# Designing a minibinder for a DUF4298 domain-containing protein

The target is a DUF4298 domain-containing protein from Actinomyces urogenitalis.

Target sequence: MDAGTQARLSHFQALYARVERDNAELSAILEALPRMQERLAELVGYYDTQWSTDHEEIDSFPSGEGSYSILSEDAIYNEIHSRLSLVQEMEHTCREILSQE

Starting binder sequence: SEEELRKIINNLEAHLIIFFRAVRNGLDDLDNGIKVTPAKIRRAKKLLKRVLTPYIKLRRTGRDYPDYLTEQVDEAIDLFIELIERAARSQ

Every structure and binding outcome here is a computed prediction, with nothing measured in a laboratory.

## Polar positions on the two binding helices

Q: What does R50W, in the binder's helix 2, do to the starting design, our initial baseline?

A: It causes a large predicted loss. Binder R50 forms a salt bridge with target D74 and rests against target Y77, whereas the mutant cannot be placed reliably on the target. Tryptophan is bulky and uncharged, so the missing charge pair is a plausible cause. R50 stays.

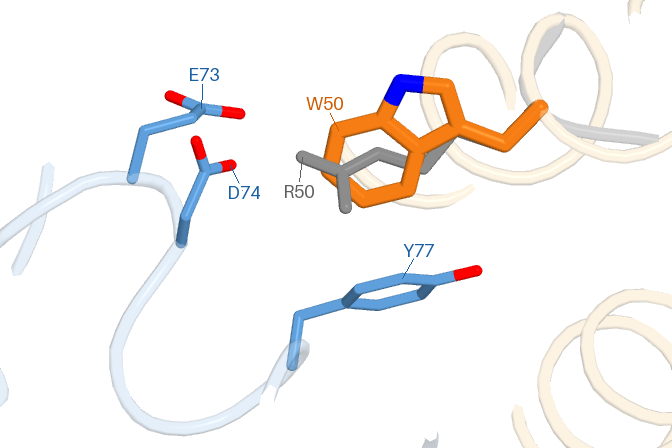
R50W, overlaid on the earlier design's pose near target E73, D74 and Y77, with the old side chain gray, the new one orange and target residues blue. The close-ups each come from a single predicted structure, whose polar contacts are dashed; a bond that most other predictions lack is treated as absent in the text.

Q: How does R6L/N25E, a pair of changes in helix 1, fare?

A: Computed binding goes down sharply, and the baseline stands. Binder R6 pairs with target E89 and lies against H92, while binder N25 touches target D48. The mutant has no dependable bound arrangement. Leucine cannot make the salt bridge, and glutamate may repel D48, but the two effects cannot be separated here.

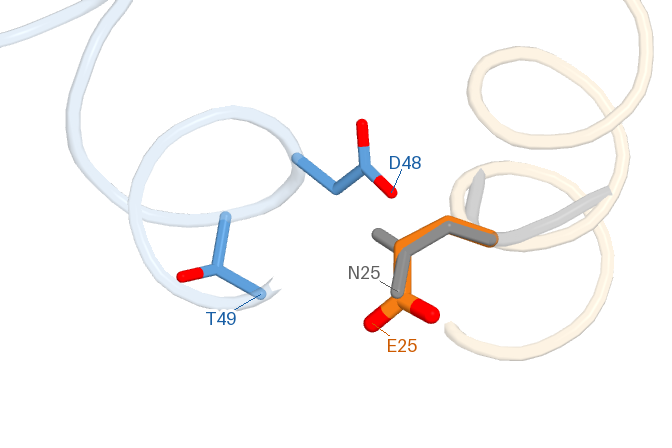
N25E beside target D48 and T49.

## Helix 1 opposite target H81

Q: What happens when I18H puts a polar ring in helix 1?

A: The mutant scores below the baseline and is dropped. Binder I18 nestles among target Y77, I80, H81 and L84. Histidine reaches the same residues and adds a hydrogen bond to H81, though binder A14 loses touch with H81. This largely nonpolar patch probably suits a hydrocarbon better than a ring that must shed water to enter.

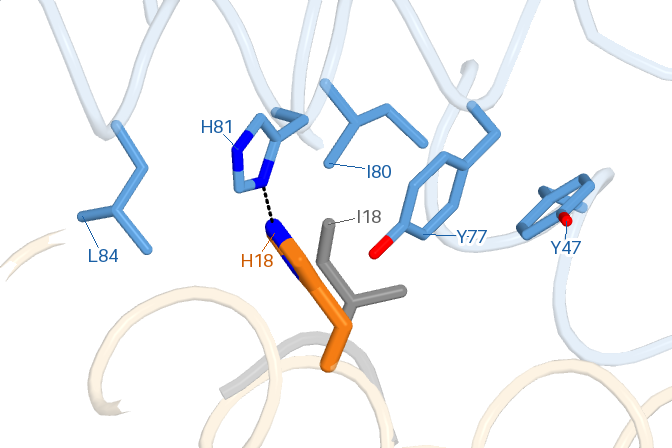
I18H among target Y47, Y77, I80, H81 and L84.

Q: And the opposite kind of change, polar to nonpolar, with N11L?

A: It is predicted to weaken binding, so N11 remains. The binder's asparagine hydrogen-bonds to target H81, which leucine only grazes. Binder A14 and H15 also stop packing against H81, suggesting that the bond helps seat this stretch of helix.

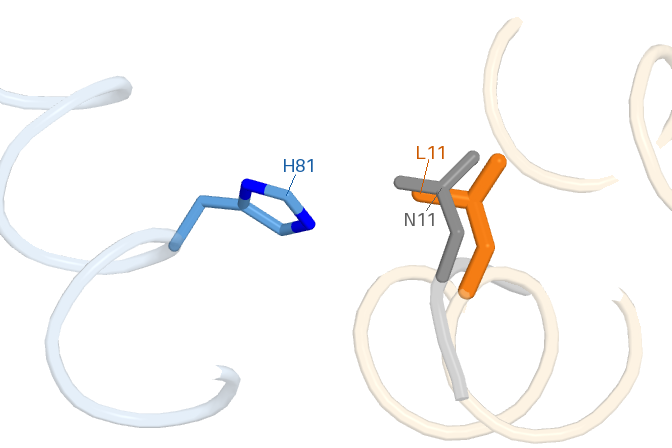
N11L next to target H81.

Q: Does A14N, a turn further along helix 1, make a difference?

A: Computed binding is about the same, and A14 is retained. Like alanine, asparagine sits against target H81 and L84, and it adds hydrogen bonds to target S85 and Q88. Meanwhile, bonds from binder N10 to target Q88 and from binder R43 to the target D48 backbone disappear. The gains and losses may cancel.

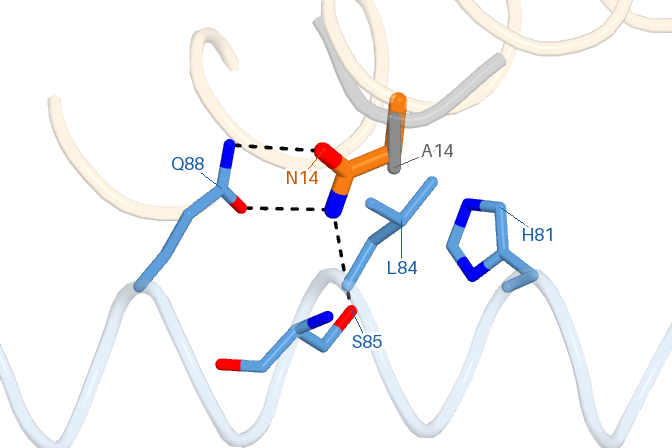
A14N with target H81, L84, S85 and Q88.

## Around target D48

Q: What comes of placing two small hydroxyl side chains in helix 1 with E13T/N25S?

A: The mutant scores level with the baseline and is not adopted. Binder position 13 hardly reaches target Q88 with either residue. Where binder N25 leans on target D48, serine hydrogen-bonds to its backbone, but binder R43 loses its own bond to that backbone. This looks like an even exchange.

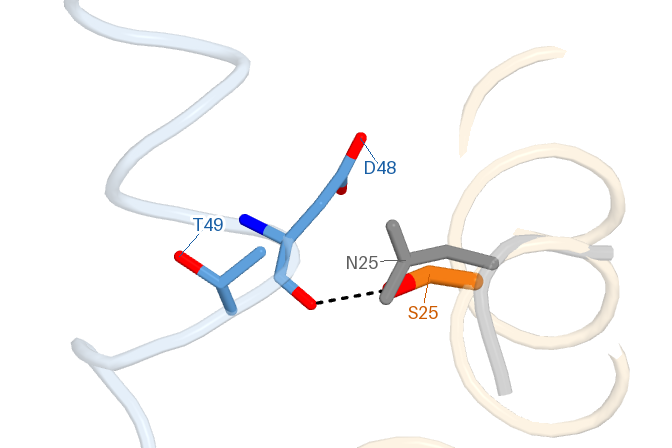
N25S near target D48 and T49.

Q: How does the design respond to A22N, also in helix 1?

A: With a predicted gain, making this mutant the new baseline. Binder A22 scarcely reaches target D48, whereas the longer asparagine hydrogen-bonds to it. Binder R43 also rearranges, giving up its bonds to target D48 and its packing against target Y47, and both it and binder R50 form salt bridges with target E73. The benefit could come from the new hydrogen bond, the rearranged charges or both.

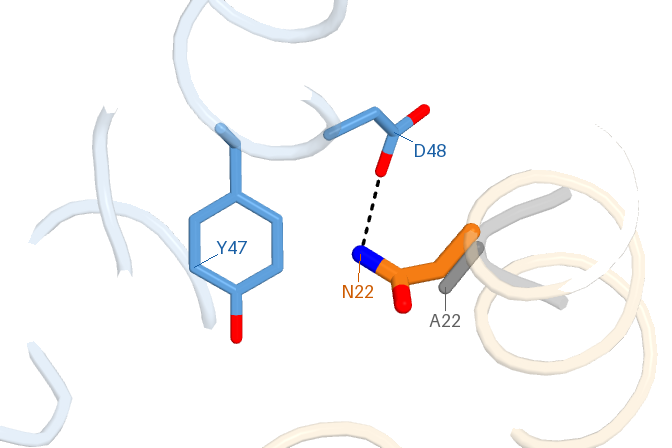
A22N alongside target Y47 and D48.

Q: With N22 in place, what does N25H do one turn away?

A: Predicted binding holds steady, and the baseline keeps N25. Histidine rests against target D48 just as asparagine does. Together with the earlier serine mutant, this suggests that binder position 25 tolerates a range of neutral polar side chains.

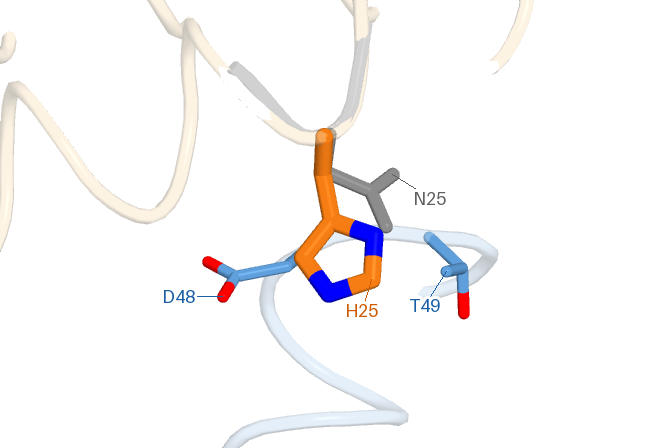
N25H beside target D48 and T49.

## Helix 2 and the neighbouring helix

Q: What is the effect of N11F/A39Q, one change in each binding helix?

A: The pair is predicted to impair binding, and neither change is kept. Binder F11 lies against target H81 but cannot make asparagine's hydrogen bond. Binder Q39 preserves alanine's contacts with target S52 and E56, reaches T53 and hydrogen-bonds to E57. The N11L result makes position 11 the likelier cause, although this mutant does not isolate it.

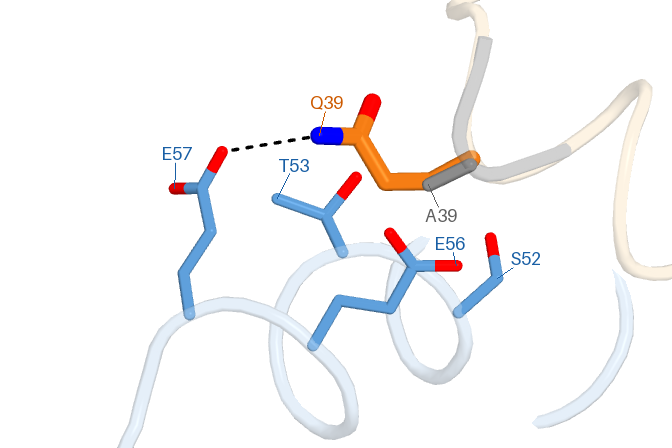
A39Q with target S52, T53, E56 and E57.

Q: K46R exchanges one positive side chain for another in helix 2. What follows?

A: Computed binding goes down, so K46 stays. Arginine keeps the salt bridge with target E73 and adds packing there. Elsewhere, binder N22 and K40 lose their hydrogen bonds to target D48, while binder N25 gains one and binder H15 bonds to target H81. The local contacts do not explain the loss, though the reshuffling around D48 may contribute.

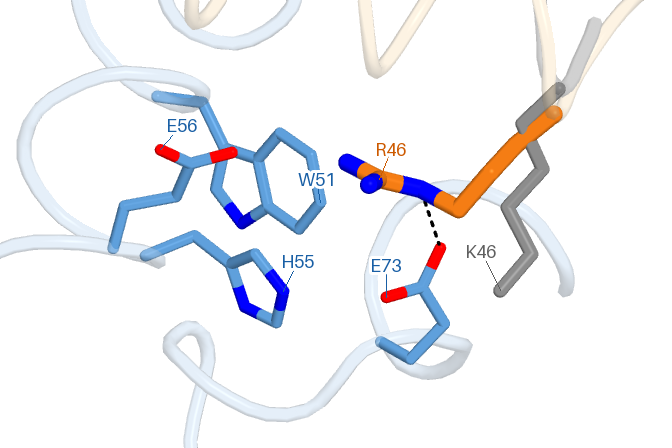
K46R amid target W51, H55, E56 and E73.

Q: How does R21I, back in helix 1, compare with the baseline?

A: It scores below it and is set aside. In the baseline, binder R21 lies against target V44 and forms a salt bridge with D48. Isoleucine only brushes them, and binder A39 also loses contact with target E56. The position seems to need arginine's reach, its charge or both.

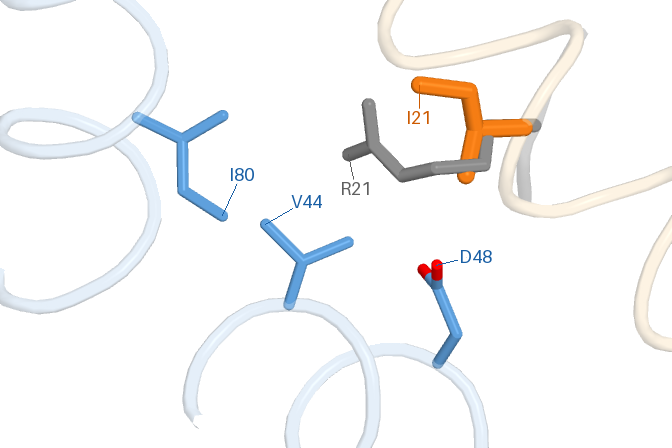
R21I near target V44, D48 and I80.

Q: What does reversing a charge in helix 2 with K40E do?

A: It brings a predicted loss, and K40 is retained. The binder's lysine donates a hydrogen bond to the target D48 backbone, while glutamate merely skims target T49 and S52. Binder R43 and R50 also lose their salt bridges with target E73, although R43 regains contact with target Y47. A negative charge may be unwelcome so near D48.

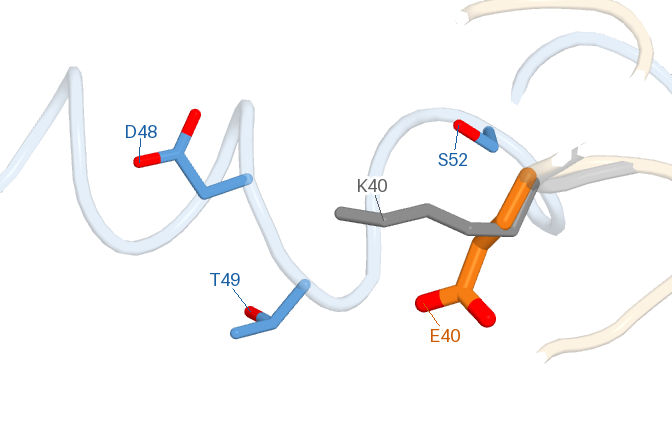
K40E facing target D48, T49 and S52.

Q: And a charge reversal one turn along, R43E?

A: Computed binding is essentially unchanged, and the baseline stands. Binder R43 touches target W51 and S52 and pairs with E73. Glutamate keeps the W51 contact and both packs against and hydrogen-bonds to target Y47. Binder K46 gains a salt bridge with target D74 as binder R50 loses one with E73. Positive charge appears dispensable at position 43.

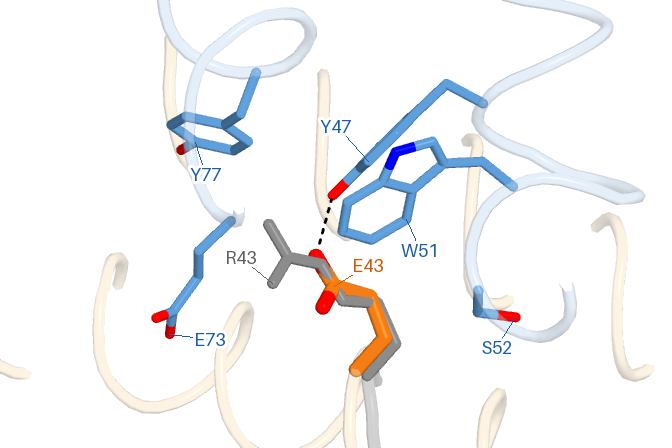
R43E among target Y47, W51, S52, E73 and Y77.

Q: What results from I41V/L47N, both in helix 2?

A: The pair is predicted to strengthen binding, and both changes join the baseline. Binder position 41 makes no lasting target contact with either residue. Binder N47 keeps leucine's contact with target Y77 and adds a hydrogen bond to target Y47. Nearby, binder N22 settles against that same tyrosine, binder H15 and N25 bond to target H81 and D48 respectively, and binder K40 loses its bond to the D48 backbone. L47N is the likelier contributor, but an indirect effect of I41V cannot be excluded.

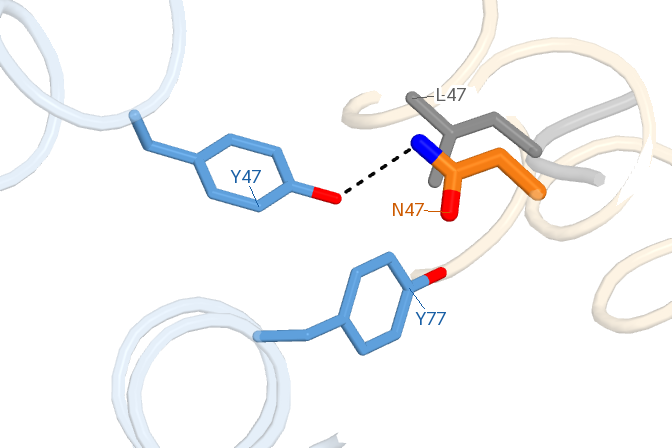
Binder change L47N beside target Y47 and Y77.

## The middle and the rim of the interface

Q: What happens when I18V trims one carbon from a helix 1 side chain?

A: There is a large predicted loss, and I18 stays. Isoleucine touches target Y77, I80, H81 and L84, but valine reaches only Y77. Valine is also nonpolar and branched, so the problem is probably unfilled space. Read alongside I18H, this suggests that the patch needs both sufficient size and nonpolar character.

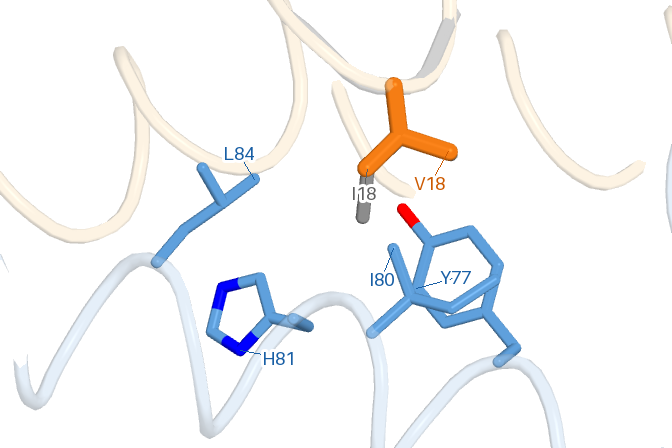
I18V opposite target Y77, I80, H81 and L84.

Q: How does a neutral amide fare in helix 2 with R43Q?

A: Computed binding goes up, and Q43 enters the baseline. By now binder R43 hydrogen-bonds to target S52 and the target Y47 backbone, and lies against Y47 and W51. Glutamine keeps these contacts, except that packing replaces the S52 bond. Binder K40 recovers its bond to the target D48 backbone, while binder N25 returns to simply touching D48. Since glutamate made no difference on an earlier baseline, a neutral side chain may fit better here than either charge.

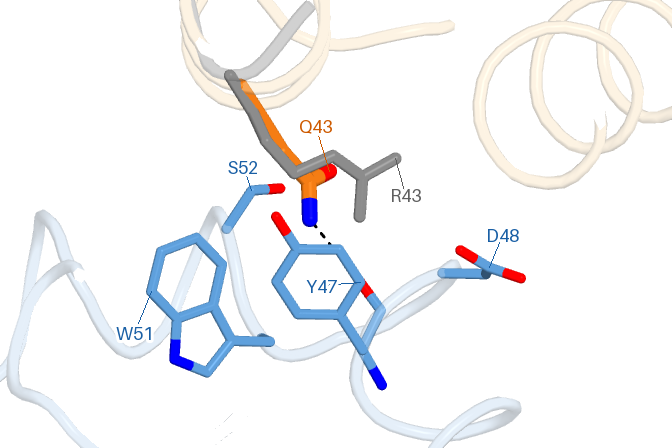
R43Q with target Y47, D48, W51 and S52.

Q: What does enlarging a helix 2 side chain with A39H do?

A: The mutant scores about even with the baseline, which keeps A39. Alanine touches target S52 and E56. Histidine extends to target T53 and E57 as well, and hydrogen-bonds to both glutamates. The added contacts bring no predicted benefit, perhaps because water serves these polar groups equally well.

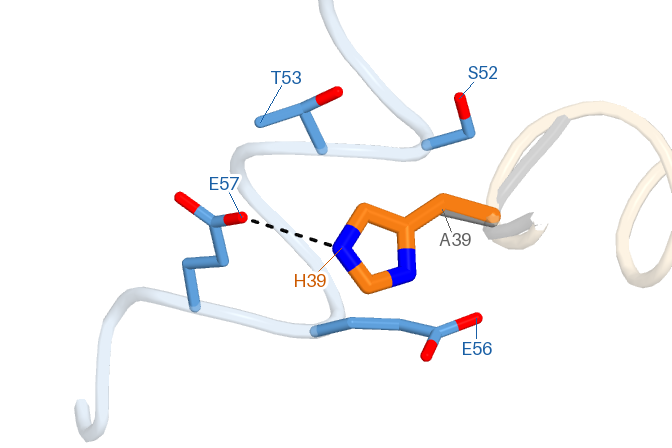
A39H against target S52, T53, E56 and E57.

Q: Where does E3Y/H15N, in helix 1, leave the design?

A: Predicted binding stays much as it was, and neither change is carried forward. Binder E3 only grazes target H92, and tyrosine finds no consistent partner. Binder N15 preserves histidine's hydrogen bonds to target Y77 and H81 without its packing, and binder R50 loses a bond to the target E73 backbone. Hydrogen bonding may matter more than the ring at position 15.

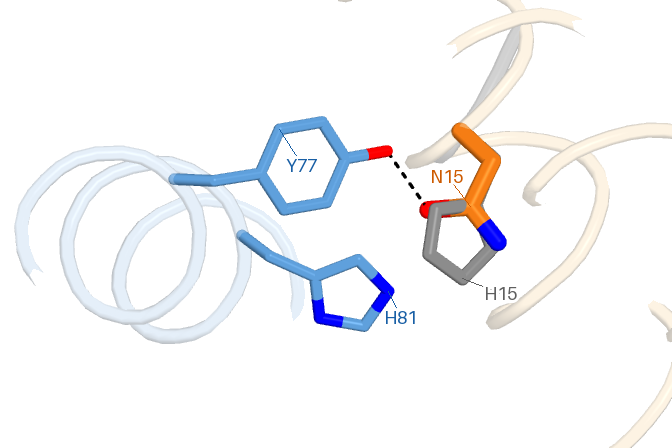
H15N near target Y77 and H81.

## What the target wants from a binder

The best design carries A22N/I41V/R43Q/L47N. It scores far above the starting design, and its interface is predicted with confidence.

Final binder sequence: SEEELRKIINNLEAHLIIFFRNVRNGLDDLDNGIKVTPAKVRQAKKNLKRVLTPYIKLRRTGRDYPDYLTEQVDEAIDLFIELIERAARSQ

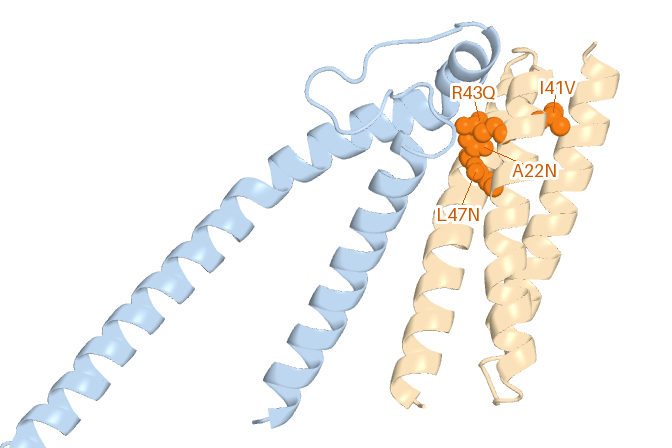
The whole final complex, with the target pale blue, the binder pale orange and side chains that differ from the start as orange spheres.

The predictions favor a well-filled nonpolar centre, with isoleucine at binder position 18 spanning target Y77, I80, H81 and L84, and binder A14 and I17 adding contact with L84. Around it they favor hydrogen-bonding side chains: binder N11 for target H81, histidine or asparagine at 15 for target Y77 and H81, N22 for target D48, and Q43 and N47 for target Y47. Binder N47 was only tried together with V41.

Toward the target's acidic residues, the favored design keeps positive side chains: binder R6 at target E89, R21 near V44 and D48, K40 at the D48 backbone, R42 at E56, K46 at E73 and R50 at D74. Binder positions 14, 25 and 39 tolerate some variation, but extra hydrogen bonds there bring no predicted gain of their own.

The predictions argue against a smaller or polar residue at binder position 18, a nonpolar one at 11, isoleucine at 21, glutamate at 40, arginine at 46, tryptophan at 50 and the combination R6L/N25E.